Editing a nanobody against a Micromonospora acyl carrier protein

The starting design was a 123-residue nanobody directed at an acyl carrier protein from Micromonospora, possibly one domain of a larger chain. All structures and outcomes here were computed, and none came from an assay.

Target sequence: MNEIIADLMKVVTDITEGEVQPDPAQTGDDSIRNLGLNSLRMLNFLVTVEDMFGIEWEDDLPESVLGSFEQMARYITEQRDVQYA

Starting nanobody: QVQLQESGGGLVQAGGSLRLSCAASERLFKRGVIGWFRQAPGREREFLAQILGLGGFIYYAESVKDRTTISRDNAKNTVYLEMNNLNADDTGIYFCAALTISRRTYSVGVEYWGQGTQVTVSS

Co-folded model of the target and the binder:
Amino acid sequence: MNEIIADLMKVVTDITEGEVQPDPAQTGDDSIRNLGLNSLRMLNFLVTVEDMFGIEWEDDLPESVLGSFEQMARYITEQRDVQYA
Amino acid sequence: QVQLQESGGGLVQAGGSLRLSCAASERLFKRGVIGWFRQAPGREREFLAQILGLGGFIYYAESVKDRTTISRDNAKNTVYLEMNNLNADDTGIYFCAALTISRRTYSVGVEYWGQGTQVTVSS
């Protein structure tokens, strides 16, 4: 969980070339949404995370999942567990 | 082949509202970024609002965010733009557009432009 969140935060920093640097203490509800990424940066983030963890986002995932570091990390963990089950 | 189709333009009175529709293909609607733009006479196309299919993330141009709403109807693969308190400066051709990103290079482009729908604000 914490390692995945750290990786997610690094991706945000990398794709924004350091312009957006997430606060490590802000991982809960809306923690990604509150970063203020425009839709194109958000798309770049989501695609990068898919590639990094070898997962696919389900089409109808809500903003509450994709907008939170903790919720996103939980989803990633669950997808990798299902993938190997 | 038409991938995006705008509708809902026309004549609107100053102080009134517009509600535009953008019907999109399933792929563009569910995973792409669909945005609204407008072009006033003699000006460049201006970004208004966009919505990412994944997660439904919404972003607005600062100049219009206080009177503009983008929304969607998942059953119809349709994105809507509502704008209130219209004035003459809102007259123009309104376009929806689909953006995409290459997973290999993370390059972003405009995959499709809609045909455009005219909105005219009368005094």

Residues are numbered sequentially along each chain, not by an antibody scheme. The nanobody sat mainly on a helical stretch of the target, from S39 to E50. In CDR1, V33 lay against target S39, L40 and L43, while R31 formed salt bridges with target E50 and D59. In CDR2, L52, L54 and F57 covered target M42, L43, L46, W57 and L66. CDR3 rested on target L40, N44 and V47. Each design was compared with the template, meaning the best design up to that point.

Design 1. The edit was S to D at position 102, a CDR3 residue with no steady hold on the target. Adding it was predicted to leave binding about the same. The aspartate found no partner either, so its charge probably had little to act on.

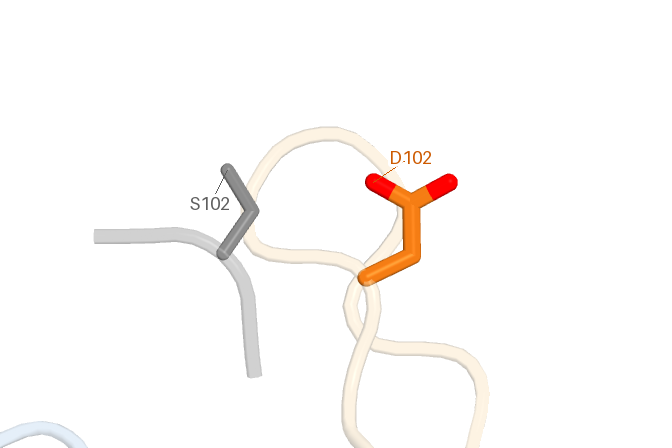
S to D at position 102, with the old binder laid onto the new pose and no target residue near enough to draw; close-ups show old side chains gray, new ones orange and target residues blue. Only one of the repeated predictions is pictured each time, with dashes for its possible hydrogen bonds; some don't hold up in repeat predictions, and the text doesn't count them.

Design 2. The edit was L to Y at position 52 in CDR2, where leucine lay against target S39, M42 and L43. The predicted verdict was a large impairment. No reliable pose emerged, but a bulky ring with a hydroxyl plausibly fitted poorly in this mostly nonpolar spot.

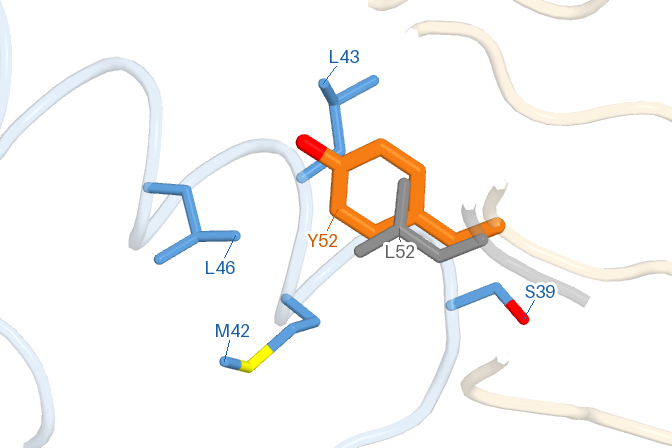
L to Y at position 52, with target S39, M42, L43 and L46.

Design 3. The edit was Y to F at position 59 in CDR2, where tyrosine rested on target N38. Predicted binding hardly changed. Phenylalanine kept that contact, and binder Q50 picked up packing on target L40. The tyrosine hydroxyl seemed dispensable.

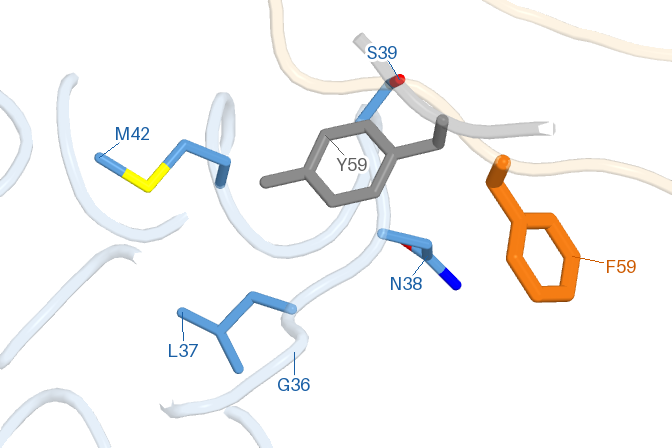
Y to F at position 59, with target G36 through S39 and M42.

Design 4. The edit was Q to F at position 50 in CDR2, where glutamine touched target S39 and hydrogen-bonded to its backbone. The modelled complex was weaker, and its pose was uncertain. Phenylalanine cannot make that bond and may also have crowded the site.

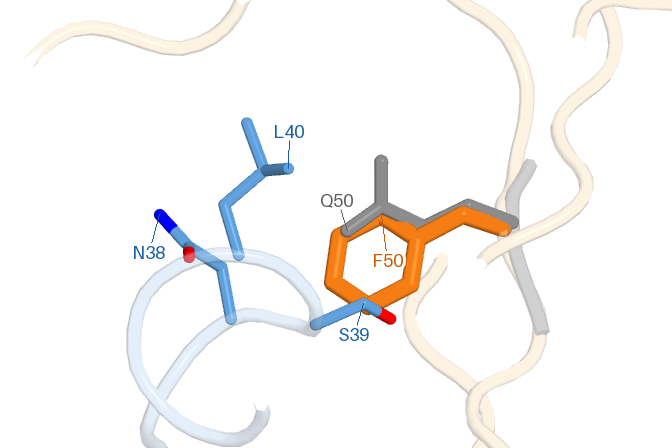
Q to F at position 50, laid onto the earlier pose, with target N38, S39 and L40.

Design 5. The edits were L to A at position 52 and Y to H at position 59, replacing residues that touched target S39, M42 and L43, and target N38, respectively. Predicted association was strongly disfavored relative to the template, with no dependable pose. Alanine may have left a hollow over the nonpolar patch, but the histidine could also have been responsible.

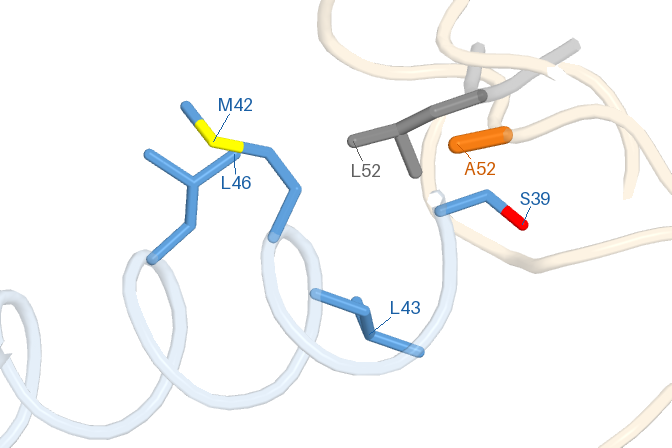
L to A at position 52, with target S39, M42, L43 and L46.

Design 6. The edit was R to K at position 103 in CDR3, where arginine lay along target V47. The swap was expected to make little difference to binding. Lysine kept that packing and formed a salt bridge with target D51. Either long, positive side chain apparently suited this acidic edge.

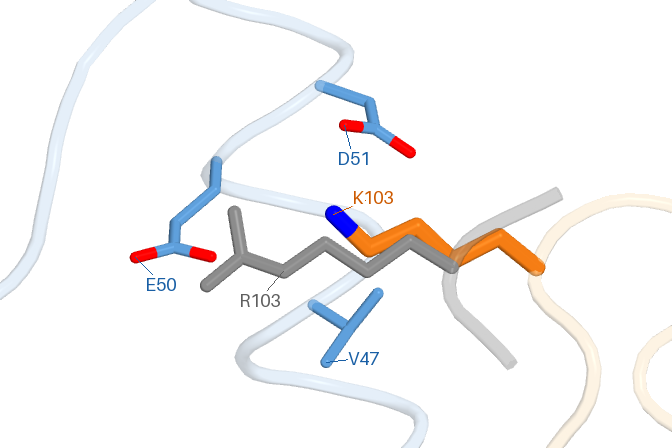
R to K at position 103, with target V47, E50 and D51.

Design 7. The edit was Y to P at position 59, replacing the ring on target N38. The prediction for binding was a severe impairment, and the binder could not be placed with confidence. Proline removes both the aromatic surface and a backbone NH, so it may have distorted the strand as well as losing the contact.

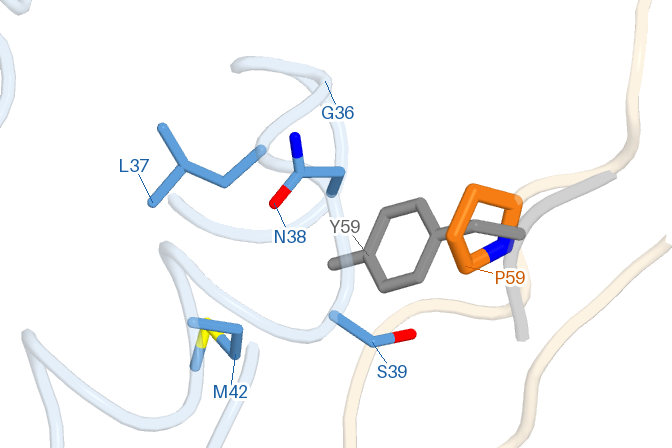
Y to P at position 59, laid onto the earlier pose, with target G36 through S39 and M42.

Design 8. The edit was Y to I at position 106 in CDR3, where tyrosine only grazed target N44. Computed binding showed no real change. Isoleucine made no lasting contact, suggesting that this position contributed little in this template.

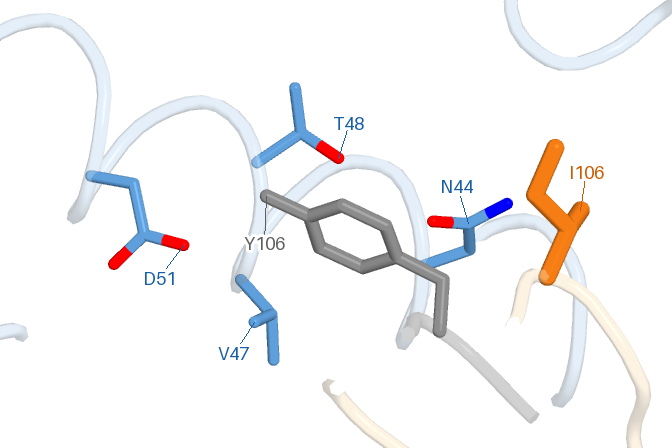
Y to I at position 106, with target N44, V47, T48 and D51.

Design 9. The edit was E to D at position 111, a CDR3 residue that did not engage the target. The predicted complex was about as tight as before. Aspartate kept the charge and also stayed clear of the target, which probably explained the indifference.

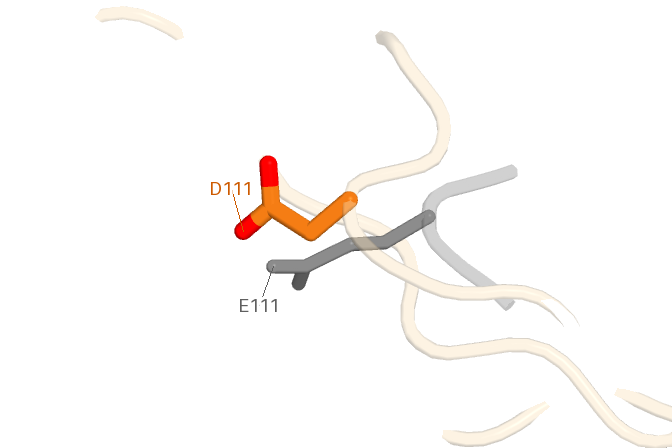
E to D at position 111, with no target residue near enough to draw.

Design 10. The edit was G to A at position 32 in CDR1, where glycine had no steady target contact. Predicted association was strongly favored, and this design became the template. Alanine merely brushed target L43, but binder K30 gained a salt bridge with target D59, binder R72 gained one with target E63, and the backbone of binder G55 hydrogen-bonded to target R33. So slight a touch hardly explained the gain. Alanine may instead have restrained a flexible loop in a useful shape.

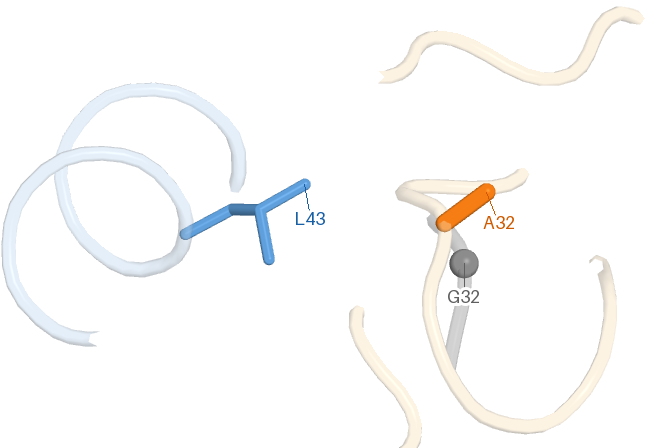
G to A at position 32, with target L43.

Design 11. The edits were K to M at position 30 in CDR1 and Y to W at position 59. Lysine had touched and salt-bridged target D59, and tyrosine had rested on target N38. Together the edits were predicted to tighten binding, and both entered the template. Methionine kept only the packing on D59. Tryptophan spread over target N38, S39 and M42 and hydrogen-bonded to the backbone of L37, while binder Q50 lost its bond to the S39 backbone. The broader ring and its NH offered a plausible explanation, though neither edit was tested alone.

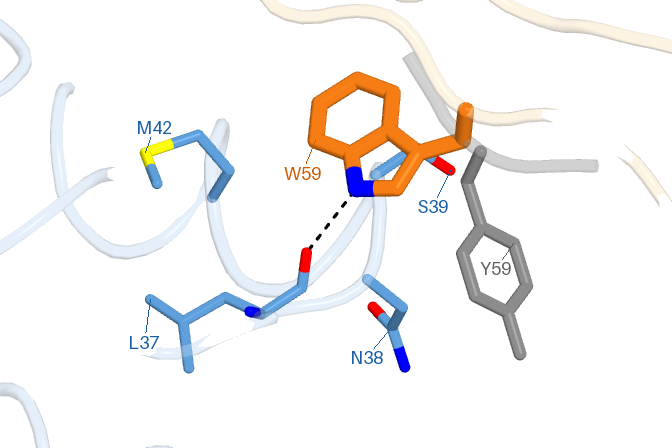
Y to W at position 59, with target L37, N38, S39 and M42.

Design 12. The edits were M to R at position 30 and W to Y at position 59, replacing the methionine on target D59 and the tryptophan spanning target L37, N38, S39 and M42. The computed verdict on binding was impairment. Arginine formed a salt bridge with D59, but tyrosine reached only N38. Binder Q50 regained its bond to target S39, while binder R31 and R72 lost their bridges to target D59 and E63. This fitted a preference for tryptophan, although position 30 had again changed alongside it.

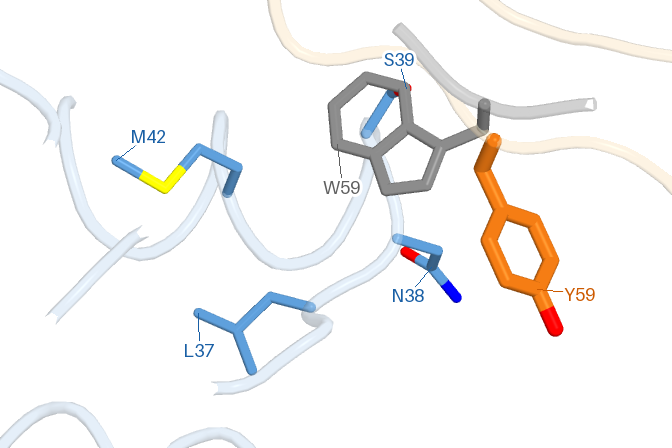
W to Y at position 59, with target L37, N38, S39 and M42.

Design 13. The edit was A to I at position 32, where alanine lightly touched target L43. Predicted binding decreased. Isoleucine made no steady contact. Binder Q50 gained hydrogen bonds to target S39 and L40, but CDR3 lost contacts with target N44, V47 and E50. The larger, branched side chain may have shifted the loops, so this position seemed to suit a methyl group and little more.

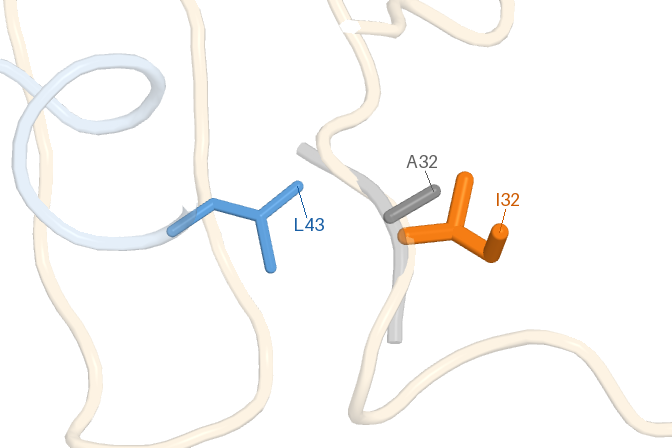
A to I at position 32, with target L43.

Design 14. The edit was R to N at position 103, where arginine now lay on target V47 and formed salt bridges with E50 and D51. The complex was predicted to be weaker. Asparagine fell out of contact, and binder R31 lost its links to target W57 and D59. Given that lysine had been tolerated earlier, length and positive charge were probably what mattered.

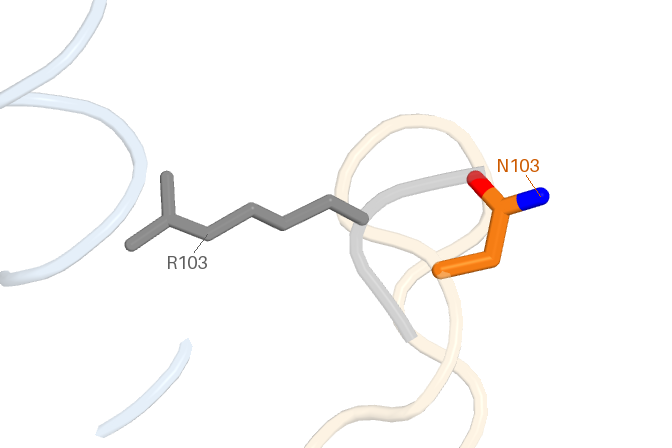
R to N at position 103, with the old binder laid onto the new pose and no target residue near enough to draw.

Design 15. The edit was G to S at position 55 in CDR2, whose backbone hydrogen-bonded to target R33. Modelled association was on par with the template, which was kept. Serine settled against target L66, but binder F57 lost that same contact and binder R31 lost its links to target W57 and D59. Gains and losses may have cancelled.

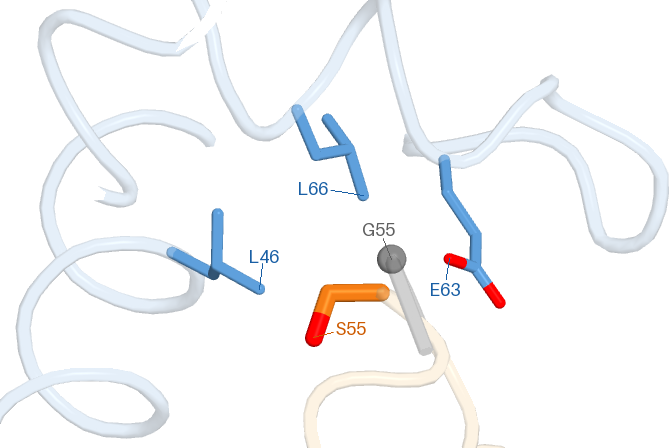
G to S at position 55, with target L46, E63 and L66.

Design 16. The edit was L to I at position 52, where leucine now touched only target L43. Adding it was predicted to strengthen binding, and it was kept. Isoleucine reached both M42 and L43. Binder G55 traded its bond with target R33 for a backbone-to-backbone bond with E63, and binder F57 moved from target R33 onto E63 and G67, though binder R31 lost its bridge to target D59. The same nonpolar bulk, branched differently, probably seated CDR2 better.

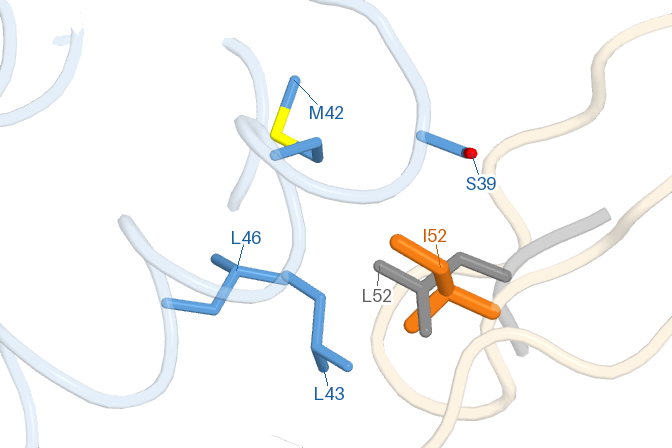
L to I at position 52, with target S39, M42, L43 and L46.

Design 16 was the best overall, with a confidently modelled interface and far better predicted binding than the start. It carried K to M at position 30, G to A at position 32, L to I at position 52 and Y to W at position 59.

Final nanobody: QVQLQESGGGLVQAGGSLRLSCAASERLFMRAVIGWFRQAPGREREFLAQIIGLGGFIWYAESVKDRTTISRDNAKNTVYLEMNNLNADDTGIYFCAALTISRRTYSVGVEYWGQGTQVTVSS

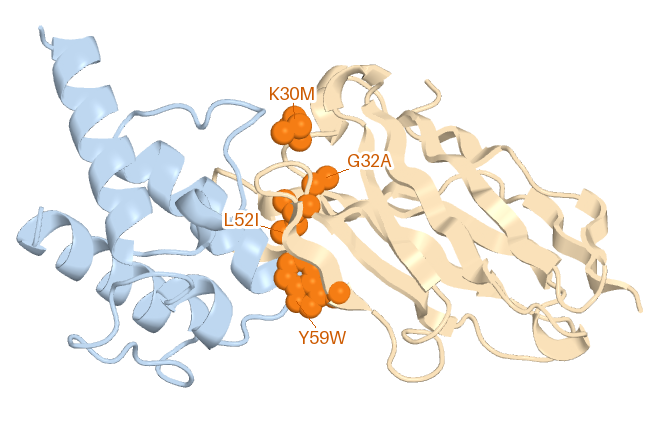
The whole final complex, with the target pale blue, the binder pale orange and side chains that differ from the start as orange spheres.

The predictions favored nonpolar cover over target L40, M42, L43, L46 and L66, supplied by binder V33, I52, F57, I101 and V108. Position 52 suited a medium aliphatic residue, preferably isoleucine. Position 59 suited an aromatic ring beside target N38, probably tryptophan, although that was only introduced together with M30. Position 50 favored polar glutamine beside target S39. The acidic edge at target E50 and D51 suited long, positive side chains, supplied by binder R31 and by arginine or lysine at 103. Alanine at 32 gave the largest predicted gain, probably by shaping its loop.

The predictions disfavored tyrosine at 52, phenylalanine at 50, proline at 59, isoleucine at 32, asparagine at 103, and the pairing of alanine at 52 with histidine at 59. The edits tried at 55, 102, 106 and 111 made little predicted difference, though Y106 did engage target N44, T48 and D51 in the final model.